Student: What is the target, and where does the binder sit?

Tutor: It is a bacterial lipid/polyisoprenoid-binding YceI-like domain-containing protein. The site spans strands and neighbouring loops. Every statement here about structure or binding rests on computation rather than experiment.

Student: The target sequence is: MAKWNIDPDHSVAGFSIRHLMITNIRGTLTGITGTILFDPDDIANSSVEATLPVAGISTGNKKREEHLMTADFFEAERFPTITFRSTKVEKIGSNRGKIAGDLTMHGVTRPVIMETEYFGPLKGPAELGGETTLGFAASLRINREDYGIMWNVPFDKANLMVGREVDITLDIEADLAE

The starting design, a three-helix minibinder of 70 residues, is: MLEAAQAWVGQFSERRAREYLLRHFQRFLAETQAQHASPGPSPEDRERDRRHIAFARLLIEAFQRAIAEQ

Co-folded model of the target and the binder:
């Protein structure tokens, strides 16, 4: 079992949320750091710990990004980071697993489960320097209201301006620690 | 160079692994192209960048073909 450092330059979280029931607001979160203990012979012994800076959010709209930093959403002055710490890892296929863990966002911790695909450790082509990489792709859906992020506006009698469910994708690369 | 790229790509048969590696090398290519275009790198760095760009393109093409044939 070896230690791997998440590469913040090659790791990204994508998120999507419904707006006005007709479009999706999409954004990314970059600057993800953390540590993976990975056992390729028995992935159930593996663990992950990650930190995501709220300031790393980008939606392509500065006013929306500013609003996301306020007490209506992330309250970034008080809660500048989103954190995840795995509690259980299960193998569900040859290169697939489930990662259960505690997601802390807006000062609130909730258990989540994400399905992940992984590959590596993989020594890259010698022609490109031969670096060894560990990779993950994962996804989950959360309800932002479970984290106290309640801001919304009704736009008709049955519908709200912003959806409660947030679809999250993760593309994570990590390098062997030394 | 072409034979080396094809051989390396040939190690992978799972569609999802191929798709991950395709995205990985597409990002690598874009970053290396940006680095290569910037002022400051030594002549040795620029030559390395050219070689890396050429090889990354071969990897990407080989992965794209392999995915399309699945």
């Amino acid at each position: 079992m070896a230690k791997w450092n998440i590469d913040p330059d090659h790791s990204v979280a994508g998120f999507s949320i419904r707006h006005l029931m007709i479009t999706n607001i999409r954004g990314t979160l970059t600057g993800i750091t953390g540590t993976i203990l990975f056992d390729p012979d028995d992935i159930a012994n593996s663990s992950v710990e990650a930190t995501l800076p709220v300031a790393g959010i980008s939606t392509g709209n500065k006013k929306r990004e500013e609003h996301l930093m306020t007490a209506d959403f992330f309250e970034a002055e008080r809660f500048p980071t989103i954190t995840f710490r795995s509690t259980k890892v299960e193998k569900i296929g040859s290169n697939r697993g489930k990662i259960a863990g505690d997601l802390t966002m807006h000062g609130v911790t909730r258990p989540v489960i994400m399905e992940t695909e992984y590959f590596g450790p993989l020594k890259g082509p010698a022609e490109l320097g031969g670096e060894t990489t560990l990779g993950f792709a994962a996804s989950l859906r959360i309800n932002r209201e479970d984290y106290g992020i309640m801001w919304n506006v009704p736009f008709d009698k049955a519908n709200l301006m912003v959806g409660r469910e947030v679809d999250i994708t993760l593309d994570i690369e990590a390098d062997l620690a030394e | 160079m072409l034979e080396a790229a094809q051989a390396w790509v040939g190690q992978f048969s799972e569609r999802r692994a191929r798709e991950y590696l395709l995205r990985h090398f597409q990002r690598f290519l874009a970053e290396t192209q940006a680095q290569h275009a910037s002022p400051g790198p030594s002549p040795e760095d620029r030559e390395r960048d050219r070689r890396h760009i050429a090889f990354a393109r071969l990897l990407i093409e080989a992965f794209q073909r392999a995915i399309a044939e699945q």

Each trial mutates the working design, the best binder so far, and is compared with it. What do you predict A4Q, L21V and F25I do to target engagement?

Tutor: Binder A4, in helix 1, grazes target E127. In helix 2, L21 rests on target L122, and F25 on target P125 and L128. Engagement is probably far weaker, so the starting design stays. No reliable pose emerges; perhaps the shorter, branched side chains cannot reach the target loop.

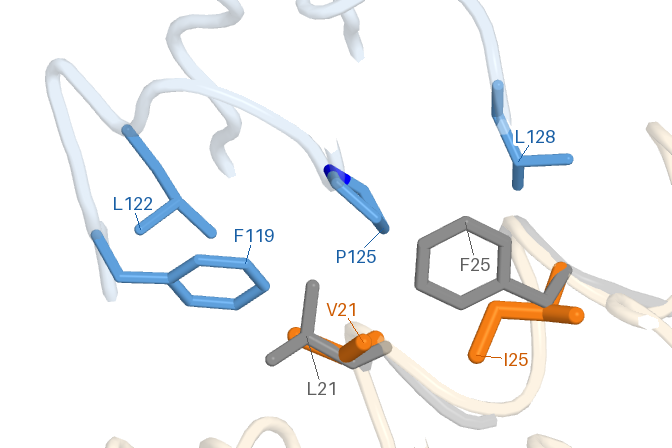
F25I and L21V, overlaid on the earlier pose, with old side chains gray, new ones orange, and target F119, L122, P125 and L128 blue. Throughout, dashed lines are the polar contacts of just the one model drawn; the discussion ignores those that don't recur across predictions.

Student: Do W8L, A17L and Y20I weaken or strengthen the association?

Tutor: W8, in helix 1, lies against target L122, G124 and P125. In helix 2, A17 brushes target F119, while Y20 covers target F119, G135 and E173, hydrogen-bonding to the last. They greatly weaken the predicted association and are dropped. The binder has no dependable placement, possibly because two broad rings are gone.

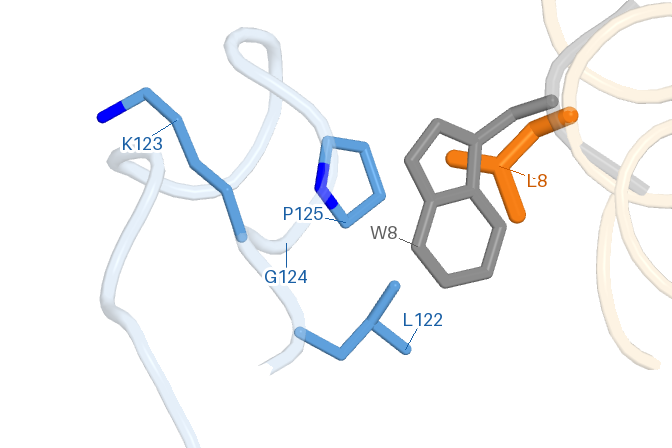
W8L, overlaid on the earlier pose, beside target L122, G124 and P125.

Student: Does Y20F reduce binding?

Tutor: It removes the hydroxyl that bonds to target E173. No, predicted binding increases, and Y20F enters the working design. The ring keeps its three packing partners, and binder R27 gains contact with target H10. Ring packing seems to matter more here than the hydrogen bond.

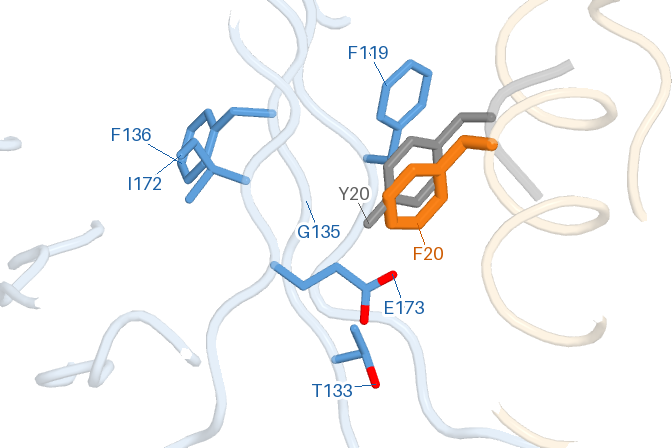
Y20F beside target F119, G135 and E173.

Student: What should F20E, R23H and R27N do to engagement?

Tutor: Along helix 2, F20 covers the strands, R23 skims target D171, and R27 meets target H10 and salt-bridges to target E173. Engagement is probably much weaker, so none is kept. No trustworthy pose appears. Adding an acid and removing arginines plausibly suits this acidic patch poorly.

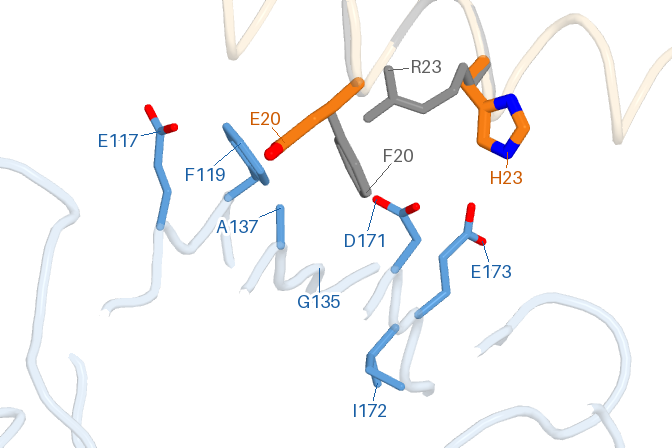
F20E and R23H, overlaid on the earlier pose, near target F119, D171 and E173.

Student: Does W8Y weaken or strengthen the association?

Tutor: W8 spans target L122, G124 and P125. The mutation is predicted to do neither, so W8 stays. Tyrosine retains target G124 and P125 and hydrogen-bonds to the backbone of target K123, while binder F20 picks up target L122. These gains may offset the smaller ring.

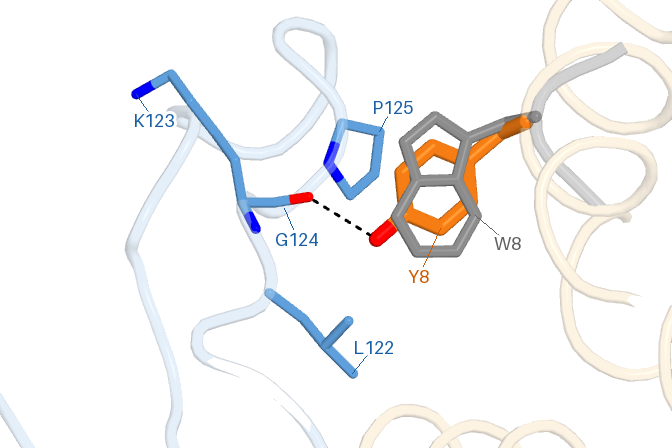
W8Y beside target L122, K123, G124 and P125.

Student: Do F12A, F20R and L59V reduce binding?

Tutor: F12, in a binder loop, touches target L122, F20 sits on the strands, and L59, in helix 3, grazes target P125 and L128. Yes, predicted binding falls sharply, and the set is discarded. There is no credible pose. Losing two hydrophobic rings could explain that, though no mutation can be singled out.

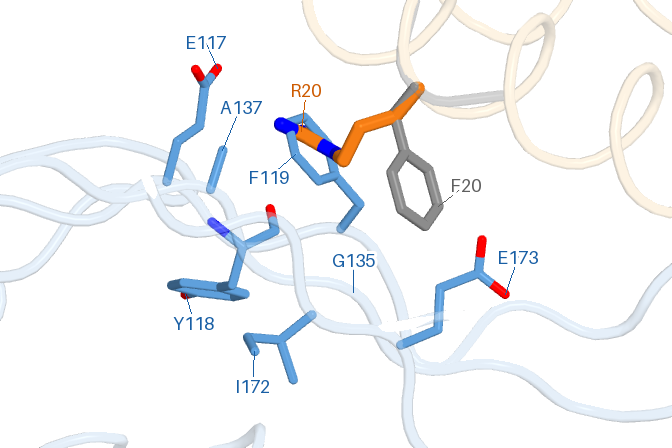
F20R, overlaid on the earlier pose, near target F119, G135 and E173.

Student: What consequence do you expect from H24K?

Tutor: H24, in helix 2, leans on target E173 and hydrogen-bonds to it. Engagement is probably unchanged, so H24 remains. Lysine forms a salt bridge with that glutamate and reaches target T133, apparently trading one polar interaction for a comparable one.

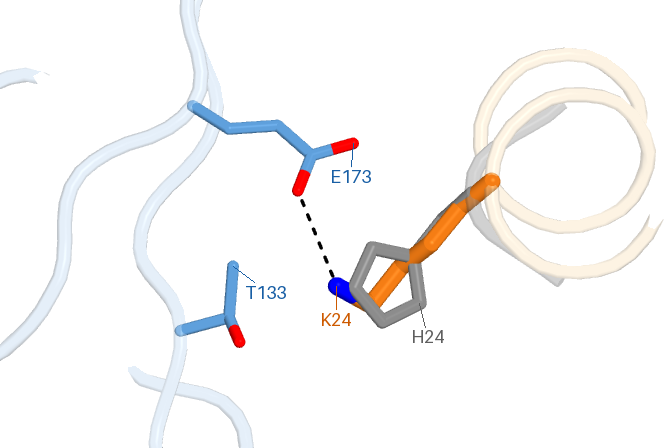
H24K beside target T133 and E173.

Student: Do A4H, R23H and F55L weaken or strengthen the association?

Tutor: A4 and R23 only brush target E127 and D171, respectively, whereas F55, in helix 3, presses on target P125, E127 and L128. The modelled association weakens greatly, and the working design stands. No convincing placement emerges. Losing the ring is a plausible cause, but it is not isolated.

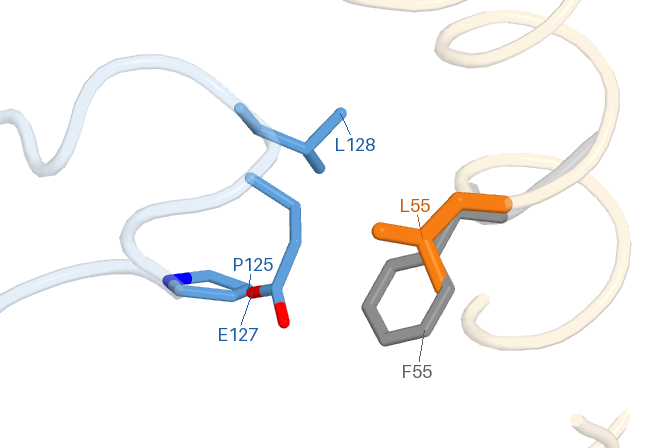
F55L beside target P125, E127 and L128.

Student: Does combining W8Y, F20Y and H24K reduce binding?

Tutor: W8 lies on the target loop, F20 on the strands and H24 on target E173. No, predicted binding holds, leaving the working design unchanged. Y8 bonds to the backbone of target K123, Y20 contacts target F119, L122 and G135, and K24 salt-bridges to target E173. Tyrosine at position 20 seems tolerable in this company.

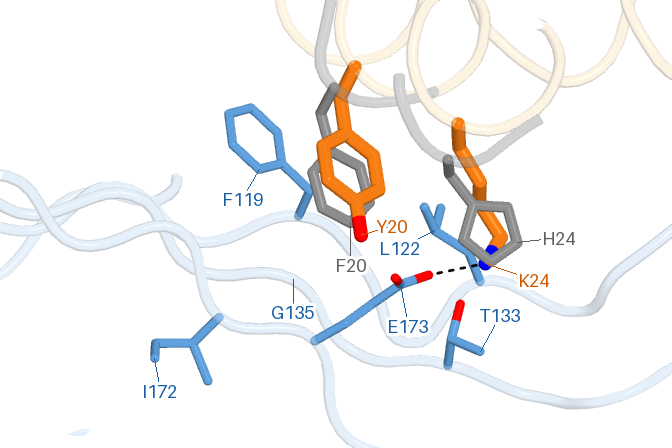
F20Y and H24K near target F119, L122, G135 and E173.

Student: What is your prediction for A17F, F25L and E31Q?

Tutor: A17 now rests on target F119, F25 covers target P125 and L128, and E31, also in helix 2, touches and hydrogen-bonds to target H10. Engagement is probably far weaker, so these are dropped. F17 still meets target F119, but L25 only skims target L128, and Q31 hardly reaches target D9 and H10. The lost packing and hydrogen bond may both contribute.

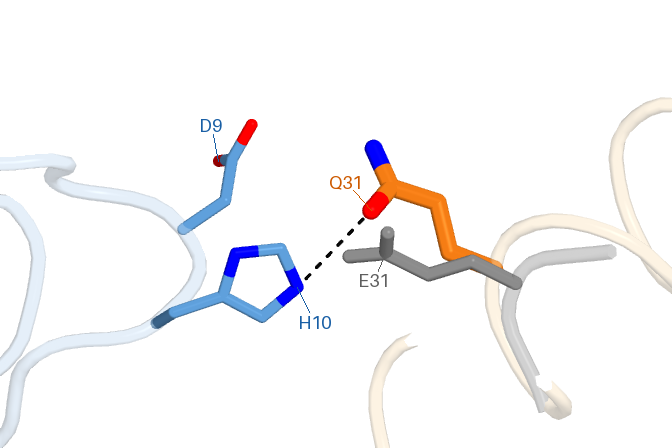
E31Q beside target D9 and H10.

Student: Does F55V alone weaken or strengthen the association?

Tutor: F55 lies across target P125, E127 and L128. The mutation severely weakens the predicted association, so F55 stays. Valine yields no reliable pose, suggesting that a small hydrophobic side chain cannot replace the ring's reach over this loop.

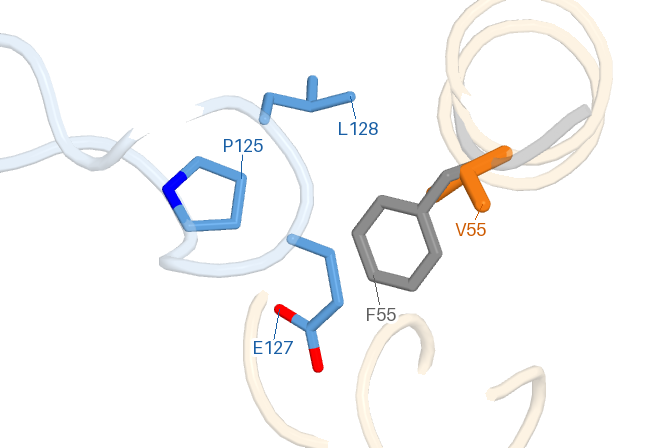
F55V, overlaid on the earlier pose, near target P125, E127 and L128.

Student: Do F28L, E31F and F55K reduce binding?

Tutor: F28, in helix 2, shares target L128 with binder F55, while E31 bonds to target H10. Yes, computed binding drops steeply, and none carries forward. The binder's placement is uncertain, perhaps because both the aromatic cover around that leucine and the hydrogen bond are disrupted.

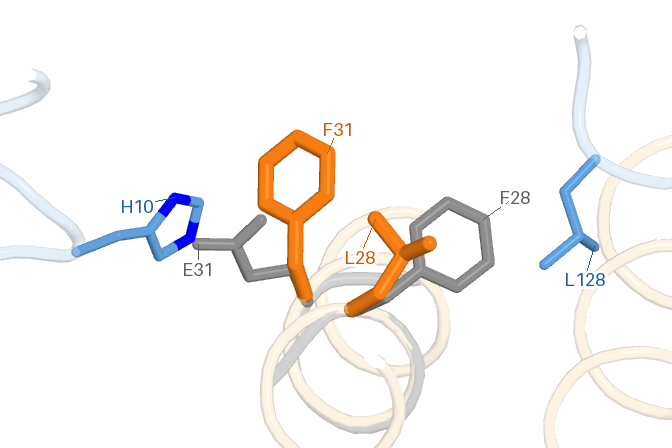
E31F and F28L, overlaid on the earlier pose, near target H10 and L128.

Student: How should I67L affect engagement?

Tutor: I67, in helix 3, has no lasting target contact. There is probably no change in engagement, and I67 stays. Leucine makes no lasting contact either, as expected for a conservative swap outside the interface.

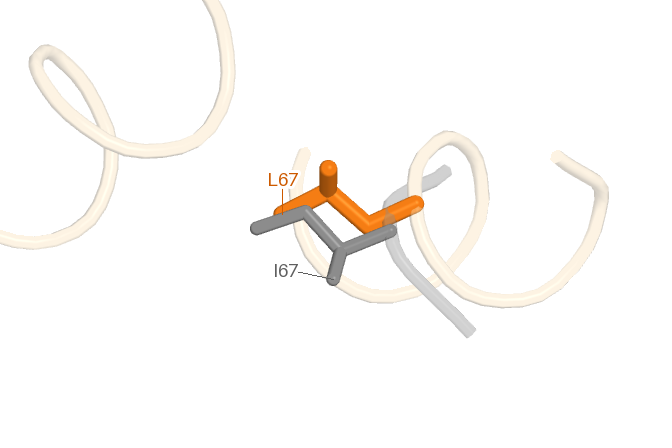
I67L, with no target residue near enough to draw.

Student: Do F28I, H52R and F55Y weaken or strengthen the association?

Tutor: All three original residues touch target L128, and H52, in helix 3, also hydrogen-bonds to the backbone of target E127. They greatly weaken the predicted association and are set aside. Y55 keeps the ring's contacts, but I28 loses steady contact, and R52 touches the leucine without making the backbone bond. Those losses, or the added hydroxyl, may be responsible.

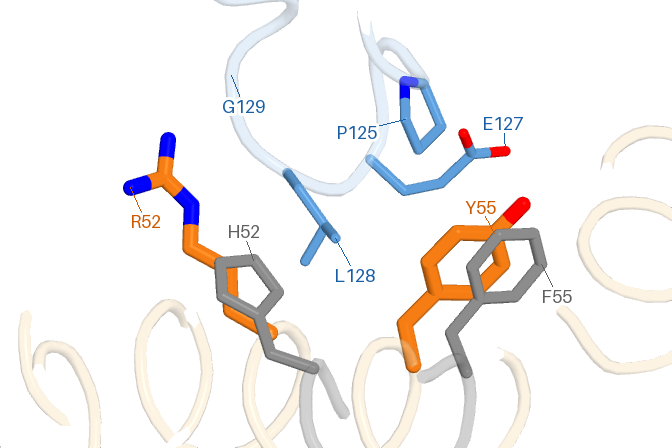
F55Y and H52R beside target P125, E127 and L128.

Student: Do W8Y, A17T and H24K reduce binding?

Tutor: W8 contacts target L122, G124 and P125, A17 meets target F119, and H24 bonds to target E173. No, predicted binding increases, and all three join the working design. Y8 bonds to the backbone of target K123, and T17 rests on target L122. K24 salt-bridges to target E173 and hydrogen-bonds to target T133, while binder F20 gains target L122 and T133. A closer overall fit may explain the gain, but no trial isolates A17T.

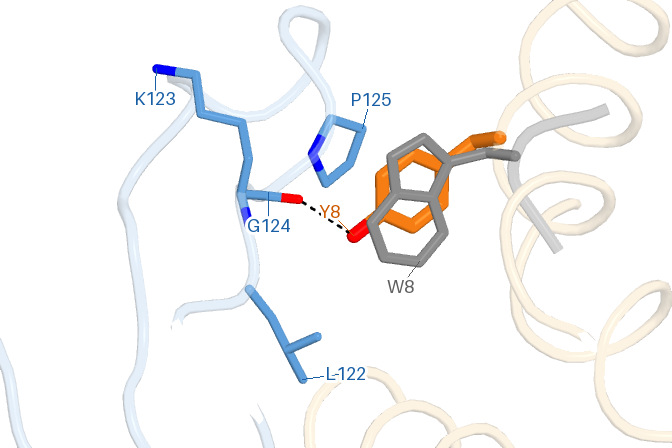
W8Y beside target L122, K123, G124 and P125.

Student: Which design is best overall?

Tutor: The one carrying W8Y, A17T, Y20F and H24K, predicted to bind far better than the start: MLEAAQAYVGQFSERRTREFLLRKFQRFLAETQAQHASPGPSPEDRERDRRHIAFARLLIEAFQRAIAEQ

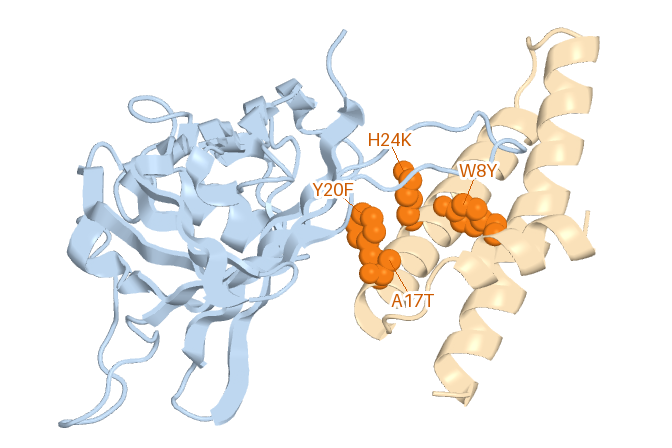
The final complex, with the target pale blue, the binder pale orange and side chains that differ from the start as orange spheres.

Student: What does this target want from a binder?

Tutor: The predictions favor aromatic and hydrophobic cover for the target loop from L122 to L128. Binder F12, T17 and L21 meet the first leucine, while binder F25, F28, H52 and F55 surround the second. The clearest single-mutation evidence is for keeping F55. Position 8 accepts tryptophan or tyrosine, and over the strands position 20 favors phenylalanine, with tyrosine tolerated.

They also favor matched polar partners: positive binder R16 for target E117, K24 and R27 for target E173, and hydrogen bonds from binder E31 to target H10 and from binder Y8 and H52 to the loop backbone.

They disfavor shrinking F55 to valine, as well as combinations that replace interface phenylalanines with smaller or charged side chains, although those combined mutations leave each position's share uncertain.